Side-chain swaps in an antibody Fv against an archaeal FeS cluster biogenesis domain-containing protein

Target sequence: MSKLFIDDGAIEFIKKALAKENAPAMRIFISGGGCCKQFEMAPVKKALAGDVTFTQDGLTVHIEKGLADNTEHIGIKYDEQRGLLLEIE

Starting Fv sequence: VH: QVQLVQSGAEVKKPGSSVKVSCKASGYSFSKQAFSWVRQAPGQGLEYLGYIDLYFNEENYNEKFKGRVTITADKSTSTAYMELSSLRSEDTAVYYCARGNDERLDPPQELVWGQGTMVTVSS VL: DVVMTQSPLSLPVTLGQPASISCRSSQSLVDSFGNNRLNWFQQRPGQSPRRLIYKGSNRASGVPDRFSGSGSGTDFTLKISRVEAEDVGVYYCMQSLEDEVTFGQGTKLEIK

The site on this FeS cluster biogenesis protein combines a glycine- and cysteine-rich loop, Gly32 to Lys37, with strands bearing hydrophobic residues such as Phe29, Phe39, Leu84 and Leu86. Charged Arg27, Glu40 and Arg82 also lie on strands, and a helix contributes Gly66, Leu67 and Asn70.

Binder residues are marked HC (heavy chain) or LC (light chain) and numbered sequentially along each chain; unmarked residues are the target's. All structures, and all verdicts on whether binding rises, falls or holds, come from computation rather than measurement. Each design is compared with the baseline, the best design so far, and its swaps are kept only where stated.

1. The first design combines HC Tyr50Thr, HC Leu104Met and LC Met94Trp. In the starting Fv, the tyrosine rests against Gly34 and Lys37, the leucine sits among Ile28, Phe39, Leu84 and Leu86, and the methionine meets Cys35 and Cys36. The design comes out far behind in the prediction. It cannot be placed reliably on the target, so no contacts point to the swap responsible.

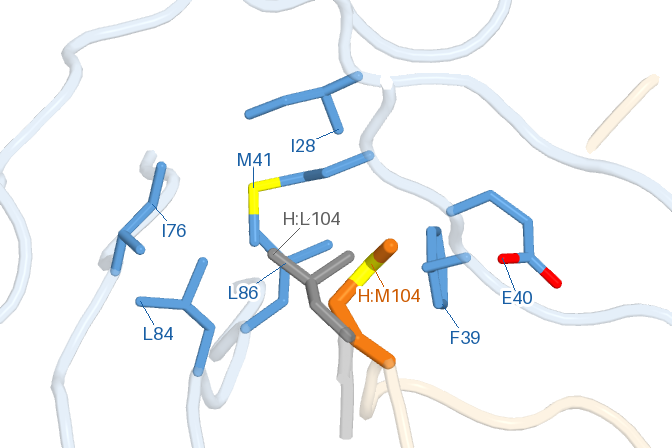
HC Leu104Met near Ile28, Phe39, Leu84 and Leu86, with the old side chain gray, the new one orange and target residues blue. Throughout, dashed lines are the polar contacts of just the one model drawn; the text follows the consensus of the predictions, so the two can differ.

2. HC Gly99Leu adds a side chain in CDR-H3, where the glycine only grazes Cys35 and Lys37. Predicted binding is about the same. The leucine reaches Cys36, but LC contacts with Gly33 and Gly34 lapse, perhaps cancelling the gain.

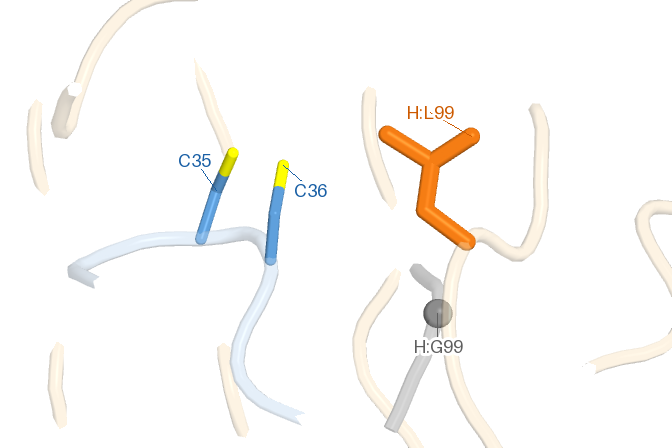
HC Gly99Leu beside target Cys35 and Cys36.

3. HC Ser35Asp, HC Tyr50Met and HC Glu102Asp come together. The serine hydrogen-bonds to the Cys35 backbone, the tyrosine contacts Gly34 and Lys37, and the glutamate pairs with Arg82 while its backbone bonds to Leu86. The calculation strongly disfavors the set and gives no dependable structure. A charge against the cysteine loop or a shorter reach toward Arg82 could be costly, but neither is tested alone.

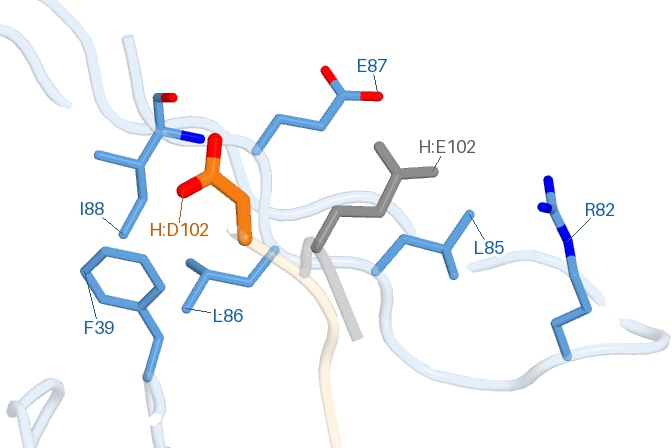
HC Glu102Asp with target Arg82, Leu85 and Leu86.

4. LC Ser96Phe replaces a CDR-L3 serine that touches Cys36 and shares a backbone hydrogen bond with Gly33. The prediction is level with the baseline. The ring lies against Gly32 and Cys36, while LC backbone bonds to Gly33 and Gly34 disappear, suggesting an even trade.

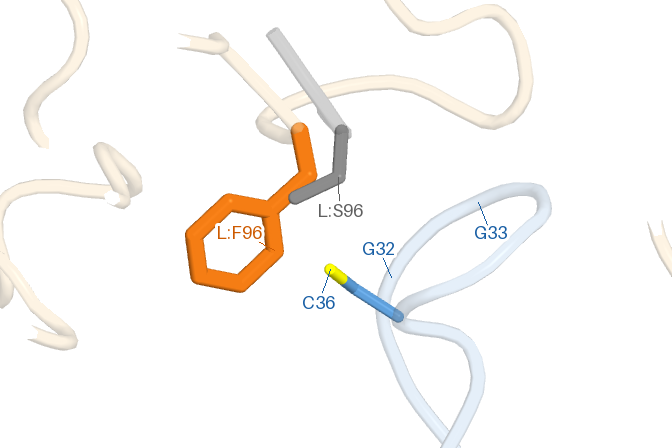
LC Ser96Phe beside target Gly32, Gly33 and Cys36.

5. This design carries HC Phe55Trp, HC Pro107Leu and LC Asp99Gln. The phenylalanine sits against Ile30, Phe39, Leu67 and Asn70, the proline brushes Gln38, and the aspartate's backbone bonds to Gly34. It is predicted to bind worse. The model settles on no trustworthy arrangement, leaving the cause open.

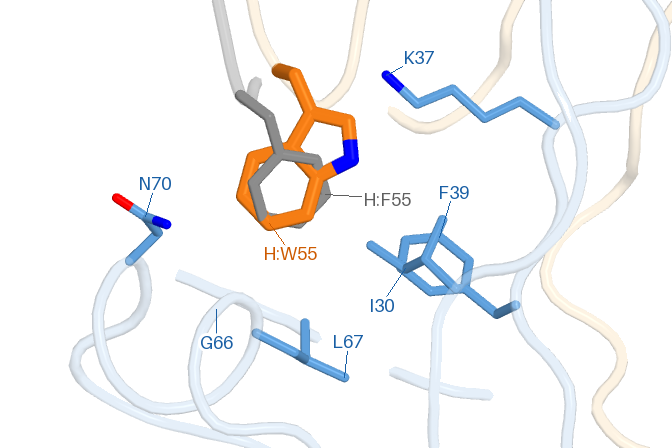
HC Phe55Trp among target Ile30, Phe39, Leu67 and Asn70.

6. LC Phe33Tyr adds a hydroxyl to a CDR-L1 ring lying on Arg27, Phe29 and Ala42. The swap is favored by the calculation and joins the baseline. Tyrosine keeps the Phe29 and Ala42 contacts, reaches Val44 and hydrogen-bonds to Arg27. A ring with a polar tip probably suits this hydrophobic patch with its charged edge.

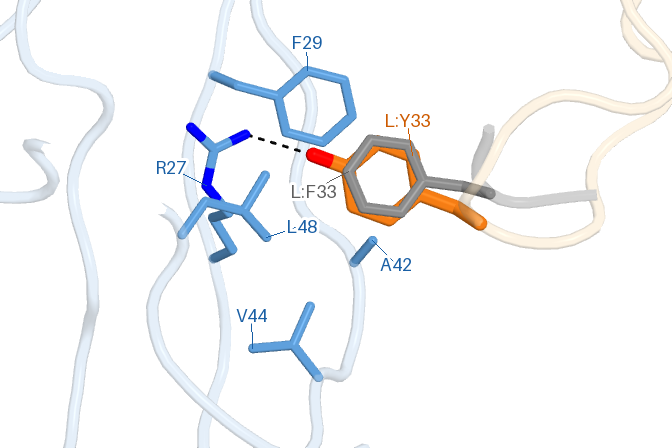
LC Phe33Tyr with target Arg27, Phe29, Ala42 and Val44.

7. HC Leu104Asn changes the CDR-H3 leucine that nestles among Ile28, Phe39, Glu40, Leu84 and Leu86 and bonds to the Leu84 backbone. The design falls behind in the prediction. Asparagine gives up those contacts for a hydrogen bond to Arg82, and HC Glu102 loses its backbone bond to Leu86. The largely hydrophobic pocket seems a poor home for an amide.

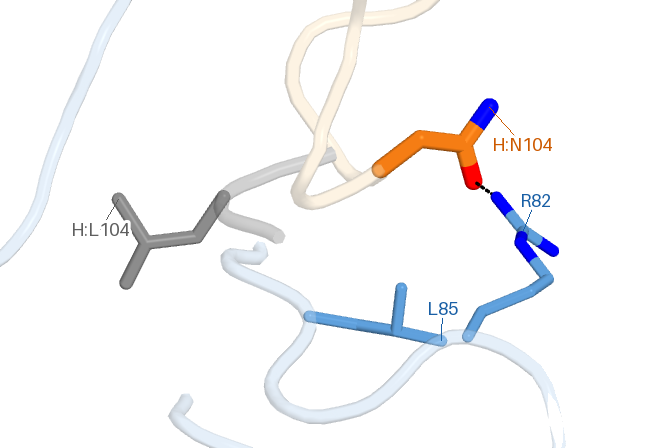
HC Leu104Asn near target Arg82 and Leu85, with the old binder overlaid on the new pose.

8. LC Arg37Lys alters a CDR-L1 residue that hydrogen-bonds to Ser31 and forms a salt bridge with Glu40. The calculation finds little difference. Lysine makes both interactions, so either cation appears to serve.

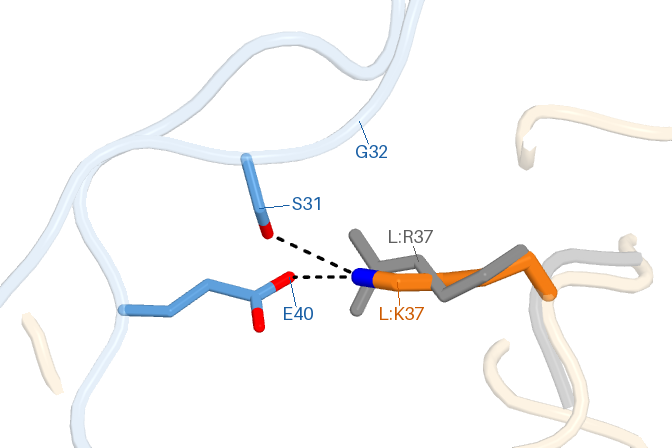
LC Arg37Lys with target Ser31 and Glu40.

9. HC Pro106Trp replaces a CDR-H3 proline in glancing contact with Arg82. Predicted binding worsens. The tryptophan merely skims Gln38, and neighboring HC Asp105 loses its backbone bond to Leu84. Proline may help hold the loop in shape for that bond.

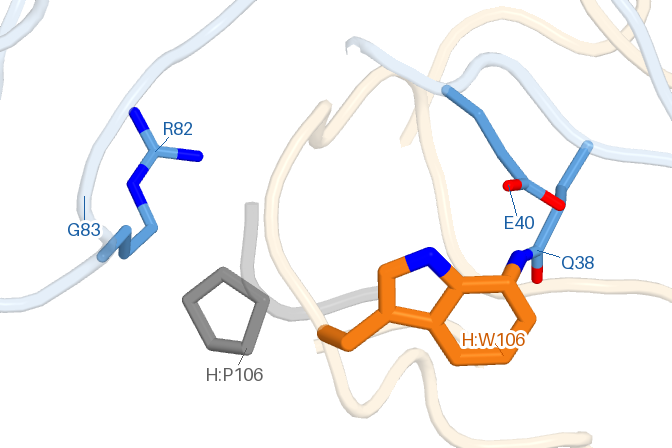
HC Pro106Trp near target Gln38, Glu40 and Arg82.

10. LC Asn39Phe enlarges a CDR-L1 residue that scarcely reaches Cys36. The calculation disfavors it. The ring does meet Cys36, but HC Tyr50 loses contact with Lys37, HC Phe55 with Leu67 and LC Tyr33 with Ala42. The added bulk may push the surrounding interface out of place.

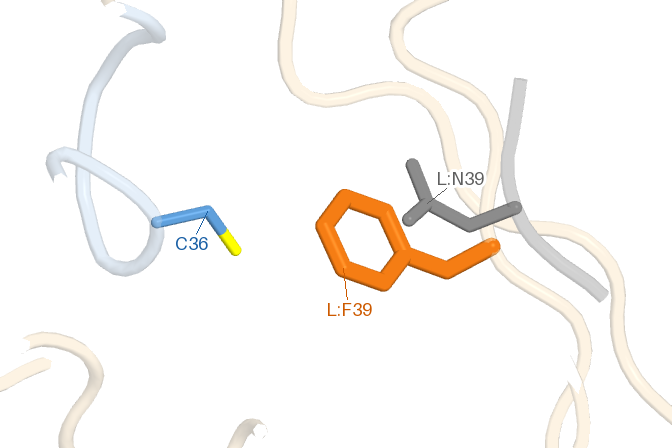
LC Asn39Phe beside target Cys36.

11. LC Asp99Tyr changes a CDR-L3 residue whose backbone bonds to that of Gly34. The design roughly ties the baseline in the prediction. The bond survives, as is plausible for a contact that does not use the side chain.

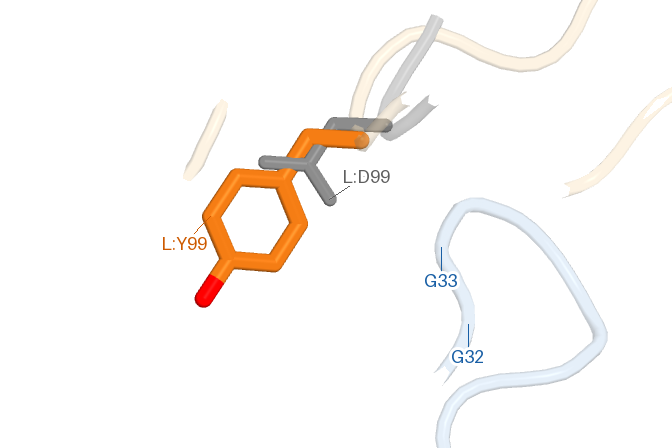
LC Asp99Tyr near target Gly32 and Gly33.

12. HC Ala97Gly, HC Leu104Met and LC Tyr33Arg are combined. The alanine lies just within reach of Cys35, the leucine fills the pocket by Phe39, and the tyrosine engages Arg27, Phe29, Ala42 and Val44. The design is predicted to bind far worse, and its placement is uncertain. Arginine might be repelled by Arg27, and the methionine also appears in design 1, but neither is isolated.

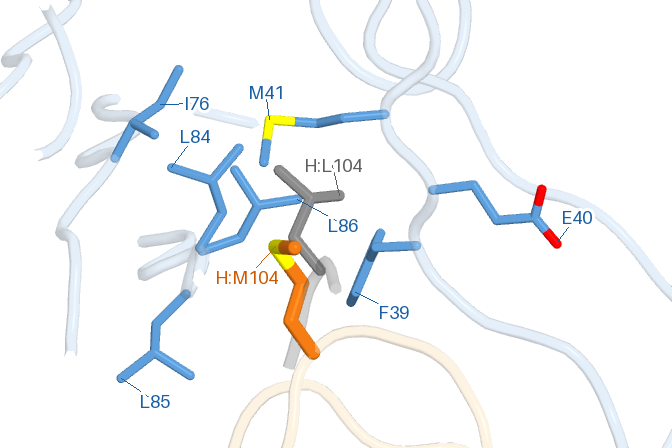
HC Leu104Met among target Phe39, Met41, Leu84 and Leu86.

13. This design makes HC Asp101Val, HC Leu104Trp and LC Arg37Asn. The aspartate touches Phe39, the leucine occupies its pocket, and the arginine holds Ser31 and Glu40. The combination comes out behind in the prediction. Valine still meets Phe39, tryptophan shifts toward Phe13 and Met41, and asparagine finds no lasting partner. Both backbone bonds to Leu84 go as well, so a displaced CDR-H3, the lost arginine contacts or both could be responsible.

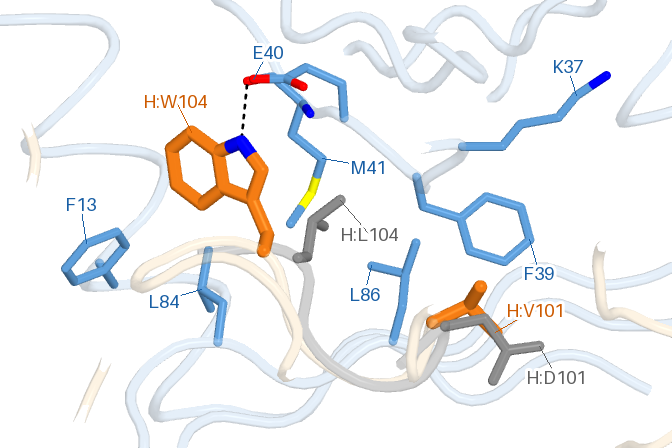
HC Leu104Trp and HC Asp101Val with target Phe13, Phe39, Met41 and Leu84.

14. HC Phe55Leu trims a CDR-H2 residue that now rests on Ile30, Gly66, Leu67 and Asn70. The design comes out ahead in the prediction and becomes the baseline. Leucine keeps only Ile30 and Gly66, but adjacent HC Tyr54 gains contact with Asn70 and a hydrogen bond to the Leu67 backbone. The smaller side chain may let its neighbor settle against the helix.

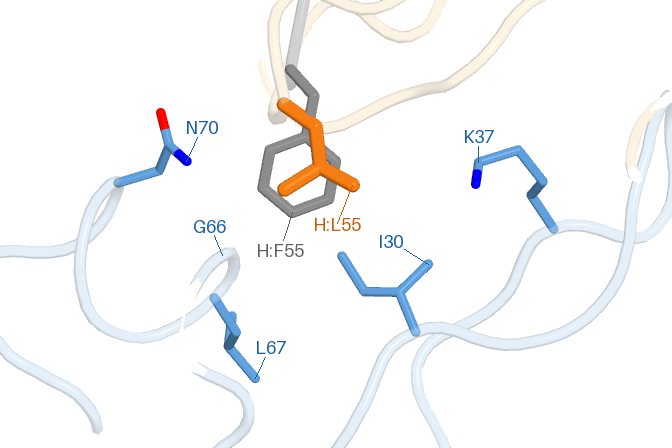
HC Phe55Leu with target Ile30, Gly66, Leu67 and Asn70.

15. HC Asn100Asp puts a charge on a CDR-H3 residue that leans on Gln38. Predicted binding holds about steady. Aspartate has no consistent contact, but HC Gln108 takes up Gln38 and HC Glu102 meets Phe39, which may compensate.

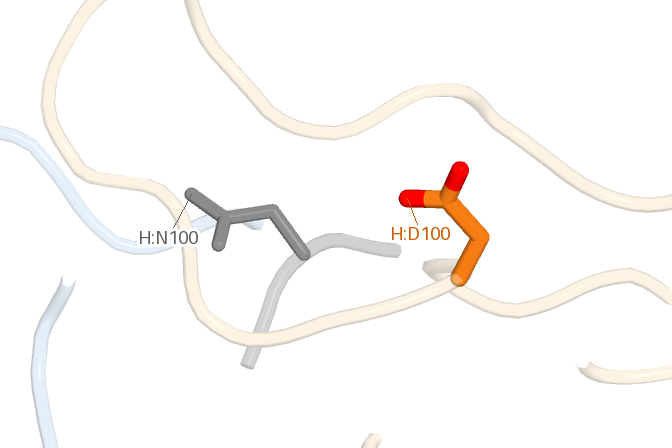
HC Asn100Asp, with the old binder overlaid on the new pose and no target residue near enough to draw.

16. HC Tyr50Trp, HC Tyr54Leu and HC Arg103Phe come together. HC Tyr50 touches Gly34 and Lys37, and HC Arg103 lies against Arg82. HC Tyr54 contacts Ile30, Phe39, Asn70 and Ile88 and hydrogen-bonds to Leu67 and Thr71. The design is predicted to bind better, and all three swaps are kept. Tryptophan preserves the loop contacts, leucine retains Phe39, Asn70 and Ile88 without the hydrogen bonds, and phenylalanine meets Leu85 as well as Arg82. Replacing a positive charge beside Arg82 with a ring plausibly helps, though the credit cannot be divided.

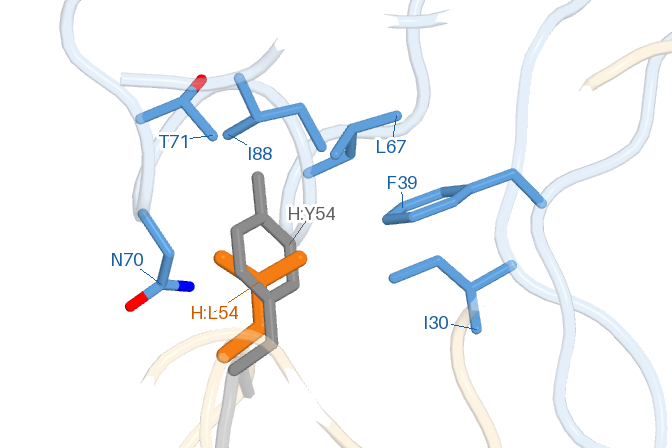
HC Tyr54Leu among target Phe39, Asn70, Thr71 and Ile88.

17. HC Asp105Gly strips the side chain from a CDR-H3 residue that touches Met41 and Leu84 and bonds to the Leu84 backbone. The calculation has no clear preference. Glycine keeps only a faint contact with Leu84, while HC Asn56 gains a hydrogen bond to Asn70. The contacts do not readily explain this tolerance.

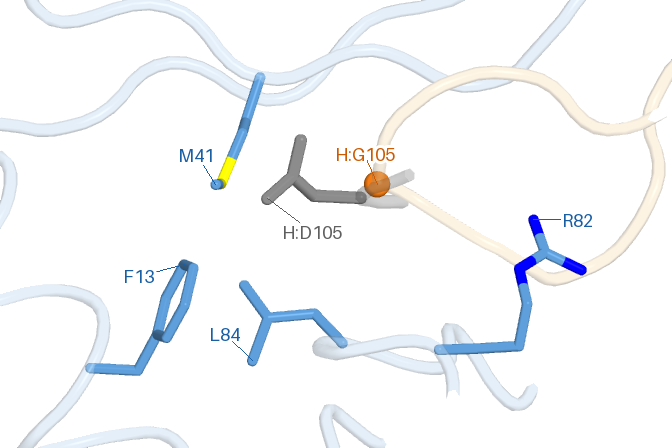
HC Asp105Gly near target Met41 and Leu84.

18. This design combines HC Lys31Val, HC Phe103Ile and LC Val101Leu. The lysine touches Ile88 and bonds to its backbone, the phenylalanine covers Arg82 and Leu85, and the valine meets Gly33 and Gly34. The set is disfavored by the calculation. HC Val31 lets go of Ile88, HC Ile103 keeps only Arg82, and LC Leu101 keeps only Gly33. Any of these losses could contribute.

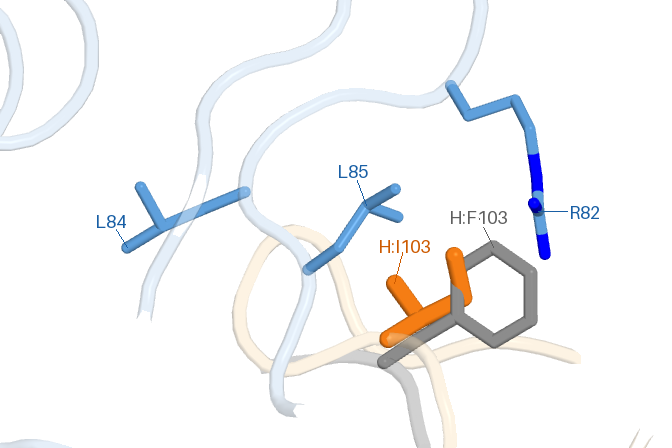
HC Phe103Ile with target Arg82, Leu84 and Leu85.

The best overall is design 16, which carries LC Phe33Tyr, HC Tyr50Trp, HC Tyr54Leu, HC Phe55Leu and HC Arg103Phe. It is predicted to bind far better than the start, with moderate confidence in the modelled interface.

Its sequence: VH: QVQLVQSGAEVKKPGSSVKVSCKASGYSFSKQAFSWVRQAPGQGLEYLGWIDLLLNEENYNEKFKGRVTITADKSTSTAYMELSSLRSEDTAVYYCARGNDEFLDPPQELVWGQGTMVTVSS VL: DVVMTQSPLSLPVTLGQPASISCRSSQSLVDSYGNNRLNWFQQRPGQSPRRLIYKGSNRASGVPDRFSGSGSGTDFTLKISRVEAEDVGVYYCMQSLEDEVTFGQGTKLEIK

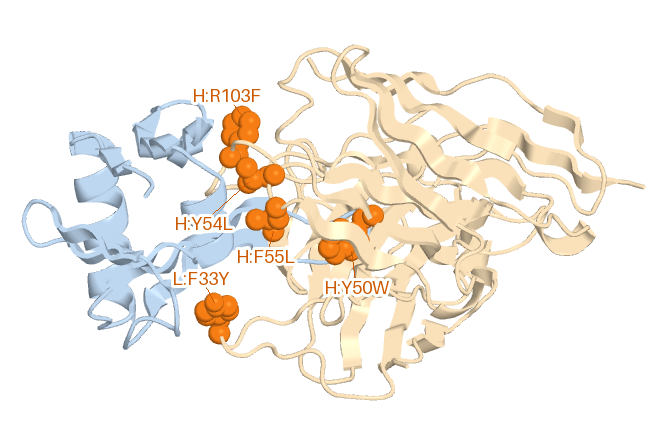
The whole final complex, with the target pale blue, the binder pale orange and side chains that differ from the start as orange spheres.

On the target's strands, the predictions favor leucine at HC 104 in the pocket by Ile28, Phe39 and Leu84, with CDR-H3 backbone bonds to Leu84 and Leu86 and proline at HC 106. They also favor tyrosine at LC 33 beside Arg27 and Phe29, and accept arginine or lysine at LC 37 opposite Glu40. By the helix, they prefer leucine to phenylalanine at HC 55. Tryptophan at HC 50, leucine at HC 54 and phenylalanine at HC 103 are supported only as a group.

The cysteine loop is held by residues including HC Ser35, HC Leu110, LC Met94 and LC Val101, and extra bulk near it at HC 99, LC 96 or LC 99 brings no predicted gain. The swaps most clearly disfavored on their own are asparagine at HC 104, tryptophan at HC 106 and phenylalanine at LC 39. They argue against making the pocket residue polar, disturbing the backbone pairing of CDR-H3, or adding a ring that costs contacts elsewhere.